Substitutions in a minibinder against a Streptomyces BIG2 domain-containing protein

The target, a BIG2 domain-containing protein from Streptomyces, or possibly one domain of it: MHDLCVRSGTTVNVVLEPRVKSPWPQPRSSNPMLALVTSSATDSRGVTRVTVRAARTGTVTVTWGSQSAPLFTLRLSVAAYPVQ

The starting binder, 68 residues long: GEEIRPIEIEAEAAPDAELDVSFPEAEPAGVRFSIEYPDDSGRTRTLEFALRFRGSRRYRIRLRRKRQ

Structure prediction before any mutation:
Amino acid sequence: MHDLCVRSGTTVNVVLEPRVKSPWPQPRSSNPMLALVTSSATDSRGVTRVTVRAARTGTVTVTWGSQSAPLFTLRLSVAAYPVQ
Amino acid sequence: GEEIRPIEIEAEAAPDAELDVSFPEAEPAGVRFSIEYPDDSGRTRTLEFALRFRGSRRYRIRLRRKRQ
Repeated sequence: MHDLCVRSGTTVNVVLEPRVKSPWPQPRSSNPMLALVTSSATDSRGVTRVTVRAARTGTVTVTWGSQSAPLFTLRLSVAAYPVQ
Repeated sequence: GEEIRPIEIEAEAAPDAELDVSFPEAEPAGVRFSIEYPDDSGRTRTLEFALRFRGSRRYRIRLRRKRQ
């Protein structure tokens, strides 16, 4: 499993197509202090739009579904990069 | 583990970044990403891309900074 390394102050917007059998559940951040799910909404067609704001350095996992049976997993690594 | 499929995207002033995306269900699915990041001047830039899945898949998406 490899980390997503993003600069602090980065926003990741995720748009999930509808599931066939049921809507996407509410996503959860493994550490909201590092990366926060700032919005999560599902429209009438089942399209789910999620915004994750990377606030601090570290590694976090955003999971849809239970930890034992995840439906979708996004692992983010948050870093501050020097600007050149 | 599952085979990781690499995808590289070049963008002006983008940070080096990787996403590890896992879709354990076998159903067709799709996800779109929009990454908003500050460029060297502090302006917000947006990079968009999409993935479609058939079965369980893992991707490593690398964002690479264009050379000047």

The site offers two exposed strand edges. Binder strand 2 pairs with the edge around target Thr73, and binder strand 3 runs along target Thr11 to Glu17. Between them, binder side chains meet a hydrophobic surface that includes target Val14, Leu16, Phe72 and Leu74.

Nothing here is measured experimentally; all structures and binding effects are computational predictions. Each step is compared with the parent sequence, the best design up to that point. Residues belong to the binder unless marked as the target's.

Step 1. For the Glu18Leu/Leu19Ala variant, predicted binding deteriorates. In the parent sequence, Leu19 on strand 2 rests against target Leu74, while Glu18 has no lasting contact. The variant cannot be placed reliably on the target. Shortening Leu19 plausibly removes useful hydrophobic packing, but the two effects are not separated.

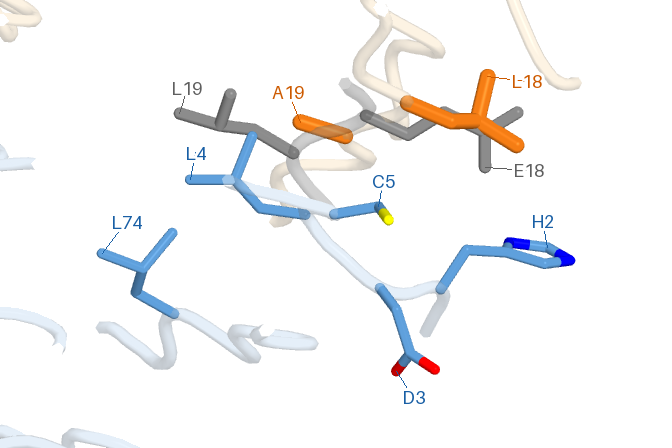
Glu18Leu/Leu19Ala, with old side chains in gray, new ones in orange, and target residues including Leu4 and Leu74 in blue. Dashes in these pictures mark polar contacts in a single prediction; the text follows the consensus of the predictions, so the two can differ.

Step 2. Given Phe23Pro/Ile35Phe, the variant is expected to fall short of the parent sequence in binding. Phe23 on strand 2 lies against target Trp24 and Phe72, and Ile35 on strand 3 grazes target Thr10 and Thr11. No dependable complex emerges for the variant. Proline may distort the strand, or phenylalanine may crowd position 35.

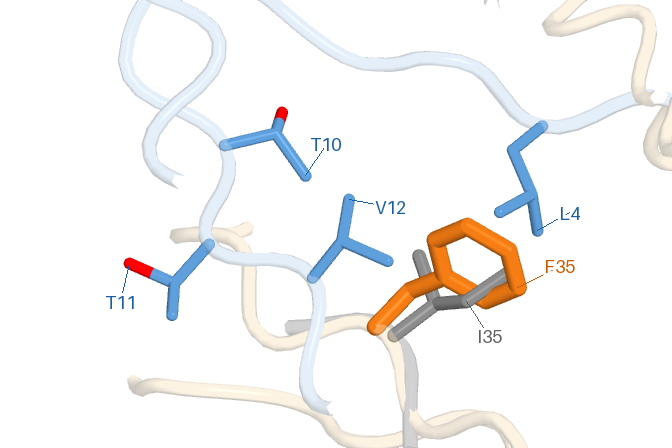
Ile35Phe with target Leu4, Thr10, Thr11 and Val12.

Step 3. Consider Glu27Asn, which is predicted to worsen binding. This loop glutamate only brushes target Val20, yet with asparagine the binder's placement becomes uncertain. So light a contact does not explain the result, though the lost negative charge may matter.

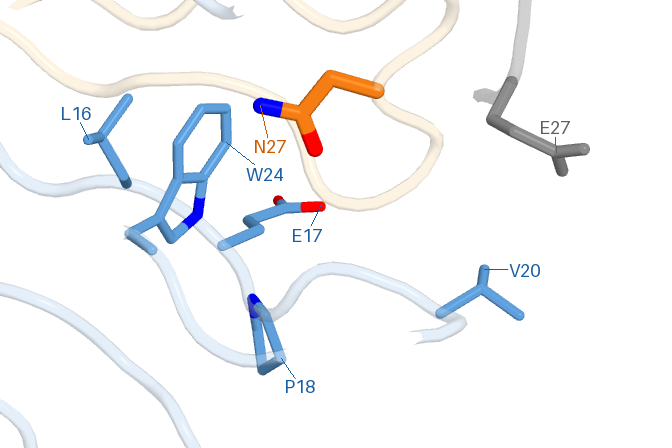
Glu27Asn overlaid on the parent pose, near target Glu17, Val20 and Trp24.

Step 4. For the Leu19Ile variant, modelled binding stays about the same. Isoleucine keeps the contact with target Leu74 and adds target Leu76, while Pro38 settles against target Arg7. A hydrophobic side chain of equal size seems to serve as well, and the parent sequence keeps leucine.

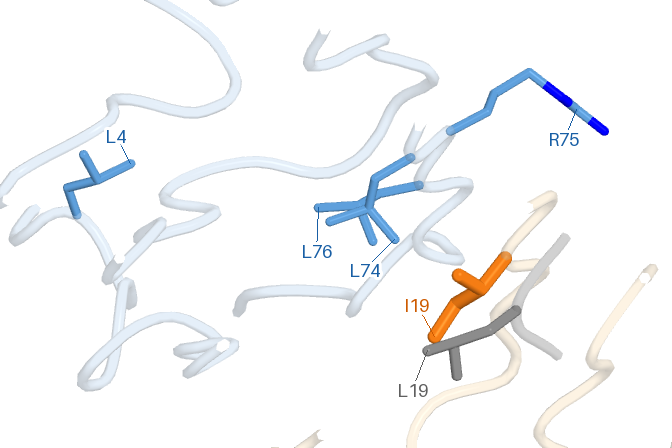
Leu19Ile with target Leu4, Leu74, Arg75 and Leu76.

Step 5. Given Arg32Tyr, the variant is expected to bind less well than the parent sequence. Arg32 on strand 3 both pairs its backbone with target Val15 and leans on it, close to the like charge of target Arg49. Tyrosine would remove that repulsion, but leaves the bound arrangement in doubt. A flexible, charged side chain may suit this position better than a ring.

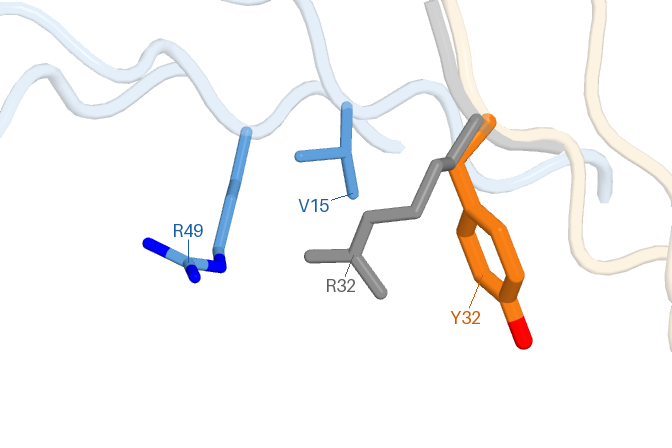
Arg32Tyr with target Val15 and Arg49.

Step 6. Consider Arg60His, which leaves predicted binding about where it is. Arg60 on strand 5 touches target His2, whereas histidine finds no regular partner, so that contact appears dispensable. The starting design remains the parent sequence.

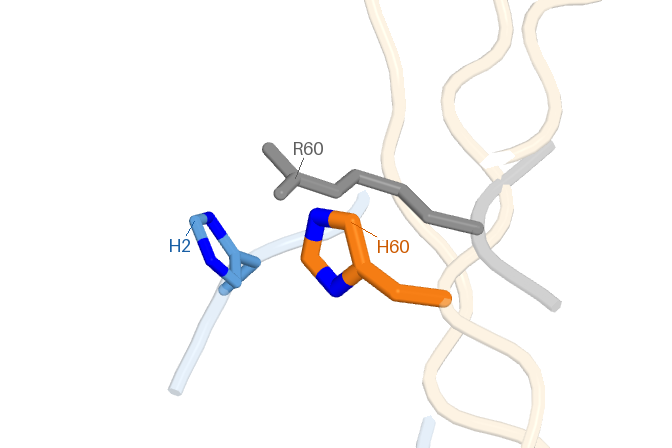
Arg60His with target His2.

Step 7. For the Pro38Asp variant, computed binding improves. Pro38, at the end of strand 3, skims target Arg7 and Gly9. Aspartate holds no persistent contact here, but elsewhere Glu27 gains a salt bridge with target Arg19. Replacing proline may relax the backbone, or the negative charge may suit the nearby target Arg7; the local contacts do not settle it. The substitution is carried forward.

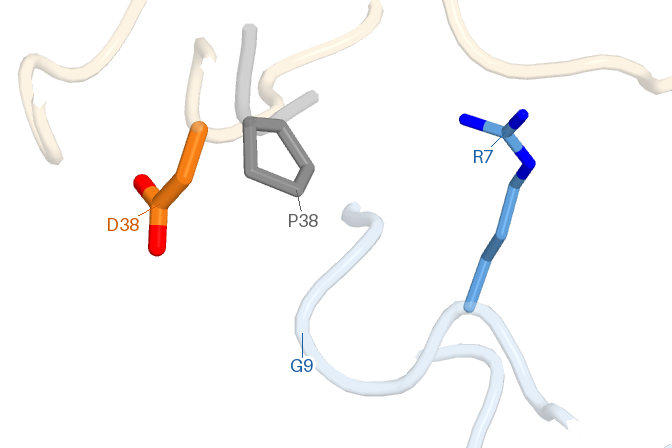
Pro38Asp with target Arg7 and Gly9.

Step 8. Given Gly30Pro/Leu51Val, expected binding falls far short of the parent sequence. Gly30 on strand 3 forms a backbone hydrogen bond with target Glu17, while Leu51 on strand 4 has no stable target contact. The variant has no trustworthy placement. Proline lacks an amide hydrogen and could break the strand pairing, although Leu51Val may also contribute.

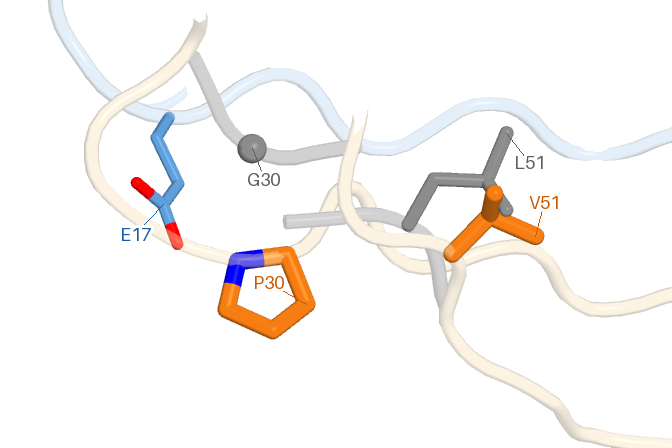
Gly30Pro/Leu51Val overlaid on the parent pose, with target Glu17.

Step 9. Consider Ser22Asn/Arg52Lys, which tends to weaken binding in the predictions. Position 22 on strand 2 keeps its backbone bond with target Thr73. On strand 4, lysine does not maintain the salt bridge from Arg52 to target Glu17. Glu27 also loses a hydrogen bond to the backbone of target Val20, and Arg65 no longer sits near the like charge of target Arg7. The lost polar contacts may outweigh that relief, but neither substitution is tested alone.

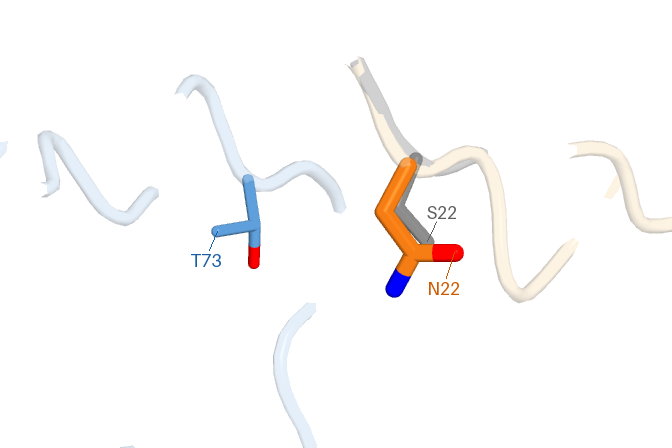
Ser22Asn with target Thr73.

Step 10. For the Phe23Leu variant, binding is predicted to improve. Leucine on strand 2 meets target Phe72 as phenylalanine does, and Phe53 on strand 4 now reaches the same ring. The smaller hydrophobic side chain may let its neighbors pack more closely while preserving the strand. Leu23 joins the parent sequence.

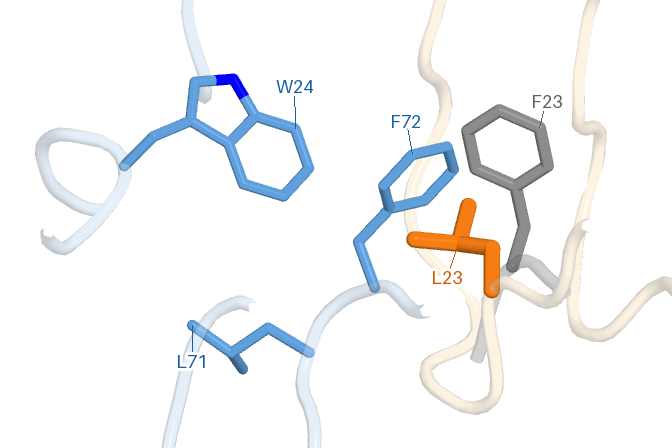
Phe23Leu with target Trp24, Leu71 and Phe72.

Step 11. Given Ala14Leu/Ser41Gln, the variant is expected to bind far less well than the parent sequence. Both positions lie in loops, with Ala14 just reaching target Tyr81 and Ser41 just reaching target Arg7. Neither replacement holds a contact, and the binder sits differently on the target. Added bulk may be responsible, but these faint contacts explain little.

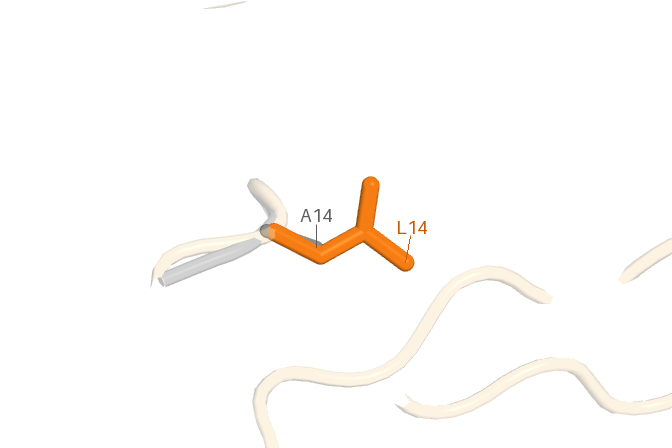
Ala14Leu, with the parent binder overlaid on the variant's pose and no target residue near enough to draw.

Step 12. Consider Asp20Trp/Gly30Leu, which strengthens modelled binding. On strand 2, tryptophan retains both the backbone bond and the packing with target Arg75. On strand 3, leucine keeps the backbone bond with target Glu17 and adds packing against it. Ala17, Glu27 and Ala29 gain contacts with target Val78, Lys21 and Trp24, respectively, while Arg52 loses its salt bridge with target Glu17. An indole offers arginine a broad face, and leucine can cover the nonpolar stem of glutamate, so either could help. Both are carried forward.

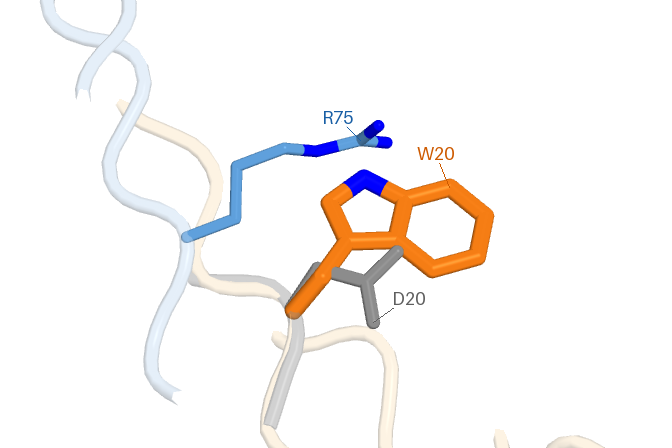
Asp20Trp with target Arg75.

Step 13. For the Phe33Tyr/Asp38Leu variant, predicted binding deteriorates sharply. Phe33 on strand 3 sits against target Val14 and Leu74. In the current parent sequence, Asp38 hydrogen bonds to target Ser8 and has a backbone hydrogen bond to target Tyr81. The variant yields no reliable complex. Tyrosine may push a hydroxyl into hydrophobic surroundings, and leucine cannot form side-chain hydrogen bonds; either could account for the decline.

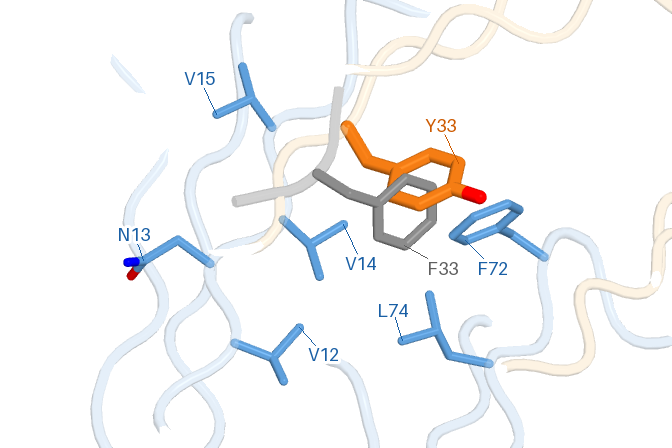
Phe33Tyr with target residues including Val14, Phe72 and Leu74.

Step 14. Given Glu27Gln, expected binding drops far below that of the parent sequence. Glu27 forms a salt bridge with target Arg19 and lies against target Lys21, whereas glutamine only grazes target Arg19 and Val20. Glutamine has nearly the same shape but no charge. Together with Glu27Asn, this suggests that the negative charge is what suits this basic target loop.

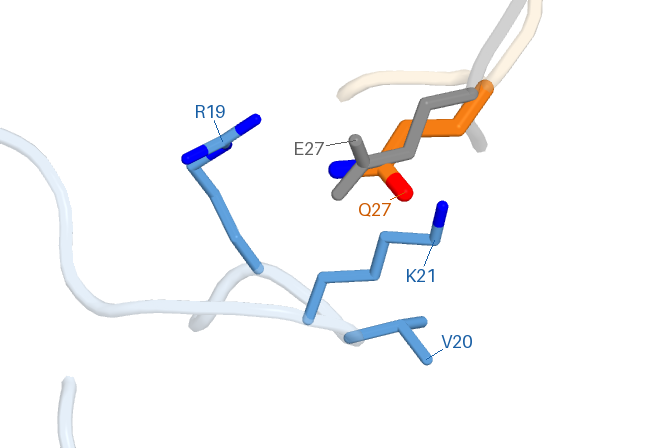
Glu27Gln with target Arg19, Val20 and Lys21.

Step 15. Consider Glu18Leu/Leu19Gln, which is computed to worsen binding greatly. Glu18 now pairs its backbone with target Ser77, and Leu19 contacts target Leu74 and Leu76. The variant's position on the target is unresolved. A polar amide probably fits poorly against two leucines. As in step 1, however, Glu18Leu is also present and could share the cost.

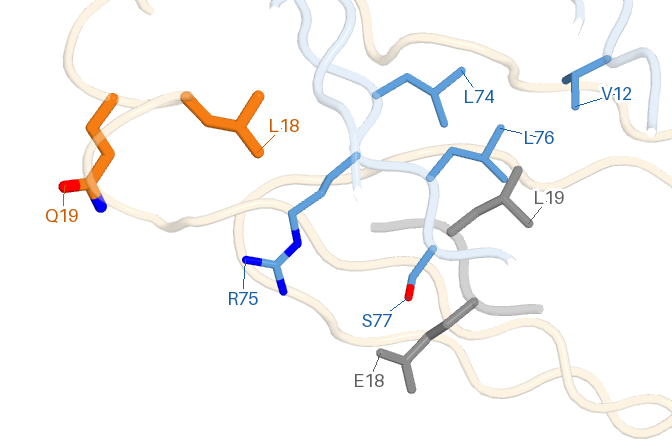
Glu18Leu/Leu19Gln overlaid on the parent pose, near target Leu74, Leu76 and Ser77.

Step 16. For the Pro15Glu variant, modelled binding deteriorates severely. Pro15 lightly touches target Thr10 and Tyr81, and with glutamate no clear bound arrangement emerges. These contacts are too slight to explain the drop. Proline may instead shape the loop leading into strand 2.

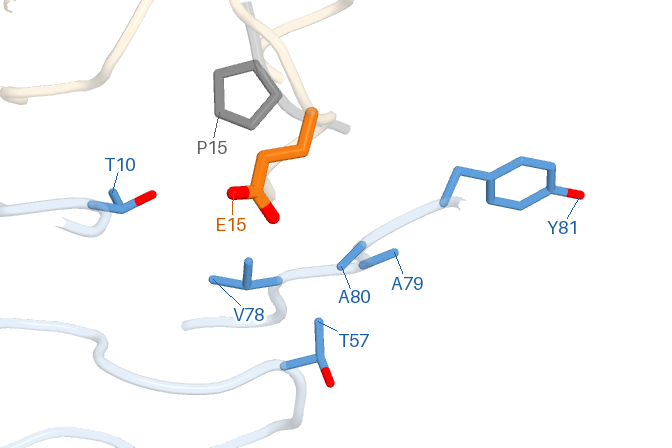
Pro15Glu with target residues including Thr10, Ala79 and Tyr81.

Step 17. Given Ile35His/Asp40Lys, the variant is expected to fall far short of the parent sequence in binding. Ile35 rests on target Val12, and the loop residue Asp40 brushes target Arg7. The variant cannot be positioned with confidence. Histidine brings polarity to a hydrophobic contact and lysine puts a positive charge near arginine, so both are plausible liabilities.

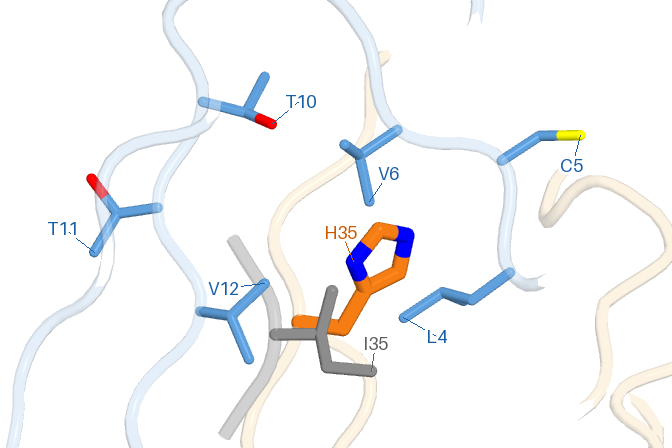
Ile35His with target residues including Thr10, Thr11 and Val12.

Step 18. Consider Glu18Asn/Leu47Val, which is predicted to improve binding. Asparagine on strand 2 preserves the backbone bond with target Ser77, and position 47 on strand 4 has no sustained target contact before or after. The contacts neither explain the gain nor assign it to one substitution. Both enter the parent sequence.

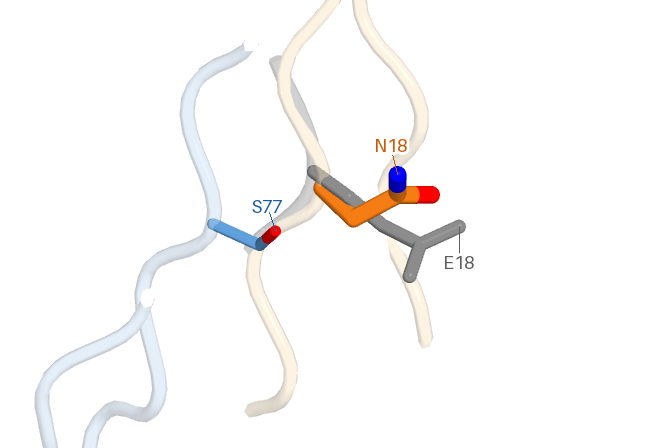
Glu18Asn with target Ser77.

Step 19. For the Ile35Val/Phe53Ile variant, computed binding deteriorates steeply. Ile35 lies in light contact with target Thr10, Thr11 and Val12, while Phe53 meets target Phe72. The variant has no convincing placement. Both substitutions shrink hydrophobic side chains and may leave gaps at the interface or within the binder. Neither is kept.

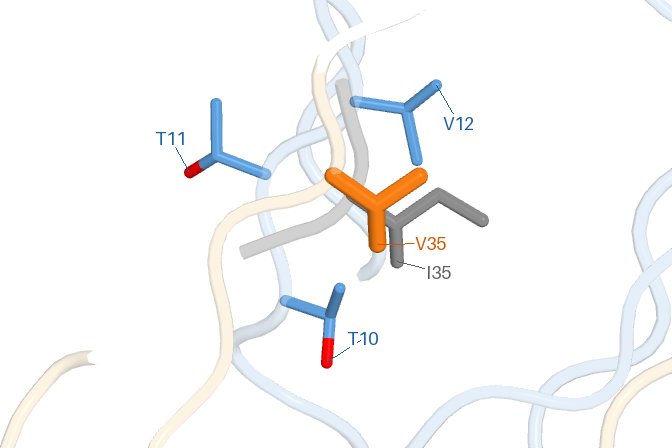
Ile35Val with target Thr10, Thr11 and Val12.

The best design overall comes from step 18 and carries Glu18Asn/Asp20Trp/Phe23Leu/Gly30Leu/Pro38Asp/Leu47Val. Its predicted binding is far better than that of the starting binder, and its interface is modelled with confidence.

Final sequence: GEEIRPIEIEAEAAPDANLWVSLPEAEPALVRFSIEYDDDSGRTRTVEFALRFRGSRRYRIRLRRKRQ

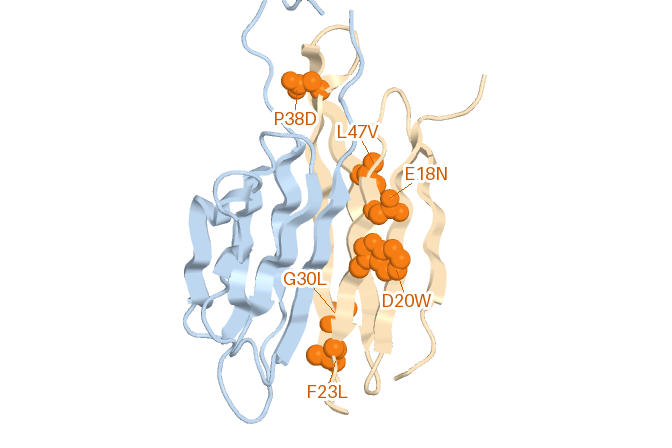
The final complex, with the target in pale blue, the binder in pale orange, and side chains that differ from the start as orange spheres.

The predictions favor a binder that pairs with both target strand edges. Asp16, Asn18, Trp20 and Ser22 make backbone bonds with target Ala79, Ser77, Arg75 and Thr73, while Leu30, Arg32, Ser34 and Glu36 do so with target Glu17, Val15, Asn13 and Thr11. Between these edges, they favor hydrophobic side chains: leucine or isoleucine at 19 against target Leu74 and Leu76, Phe33 against target Val14 and Leu74, and Val21, Leu23, Val31 and Phe53 around target Phe72. Leucine is preferred to phenylalanine at 23.

Around that core, the predictions favor glutamate at 27 for target Arg19, arginine at 32, which ends up in a salt bridge with target Glu17, and aspartate at 38 near target Ser8. Trp20 with Leu30, and Asn18 with Val47, are supported only as pairs. Single substitutions argue against neutralizing Glu27, placing tyrosine at 32 or replacing Pro15 with glutamate. Combined substitutions suggest, less firmly, avoiding proline within the pairing strands, small or polar residues in the hydrophobic contacts, replacements for Ile35, and extra bulk at loop positions 14 and 41.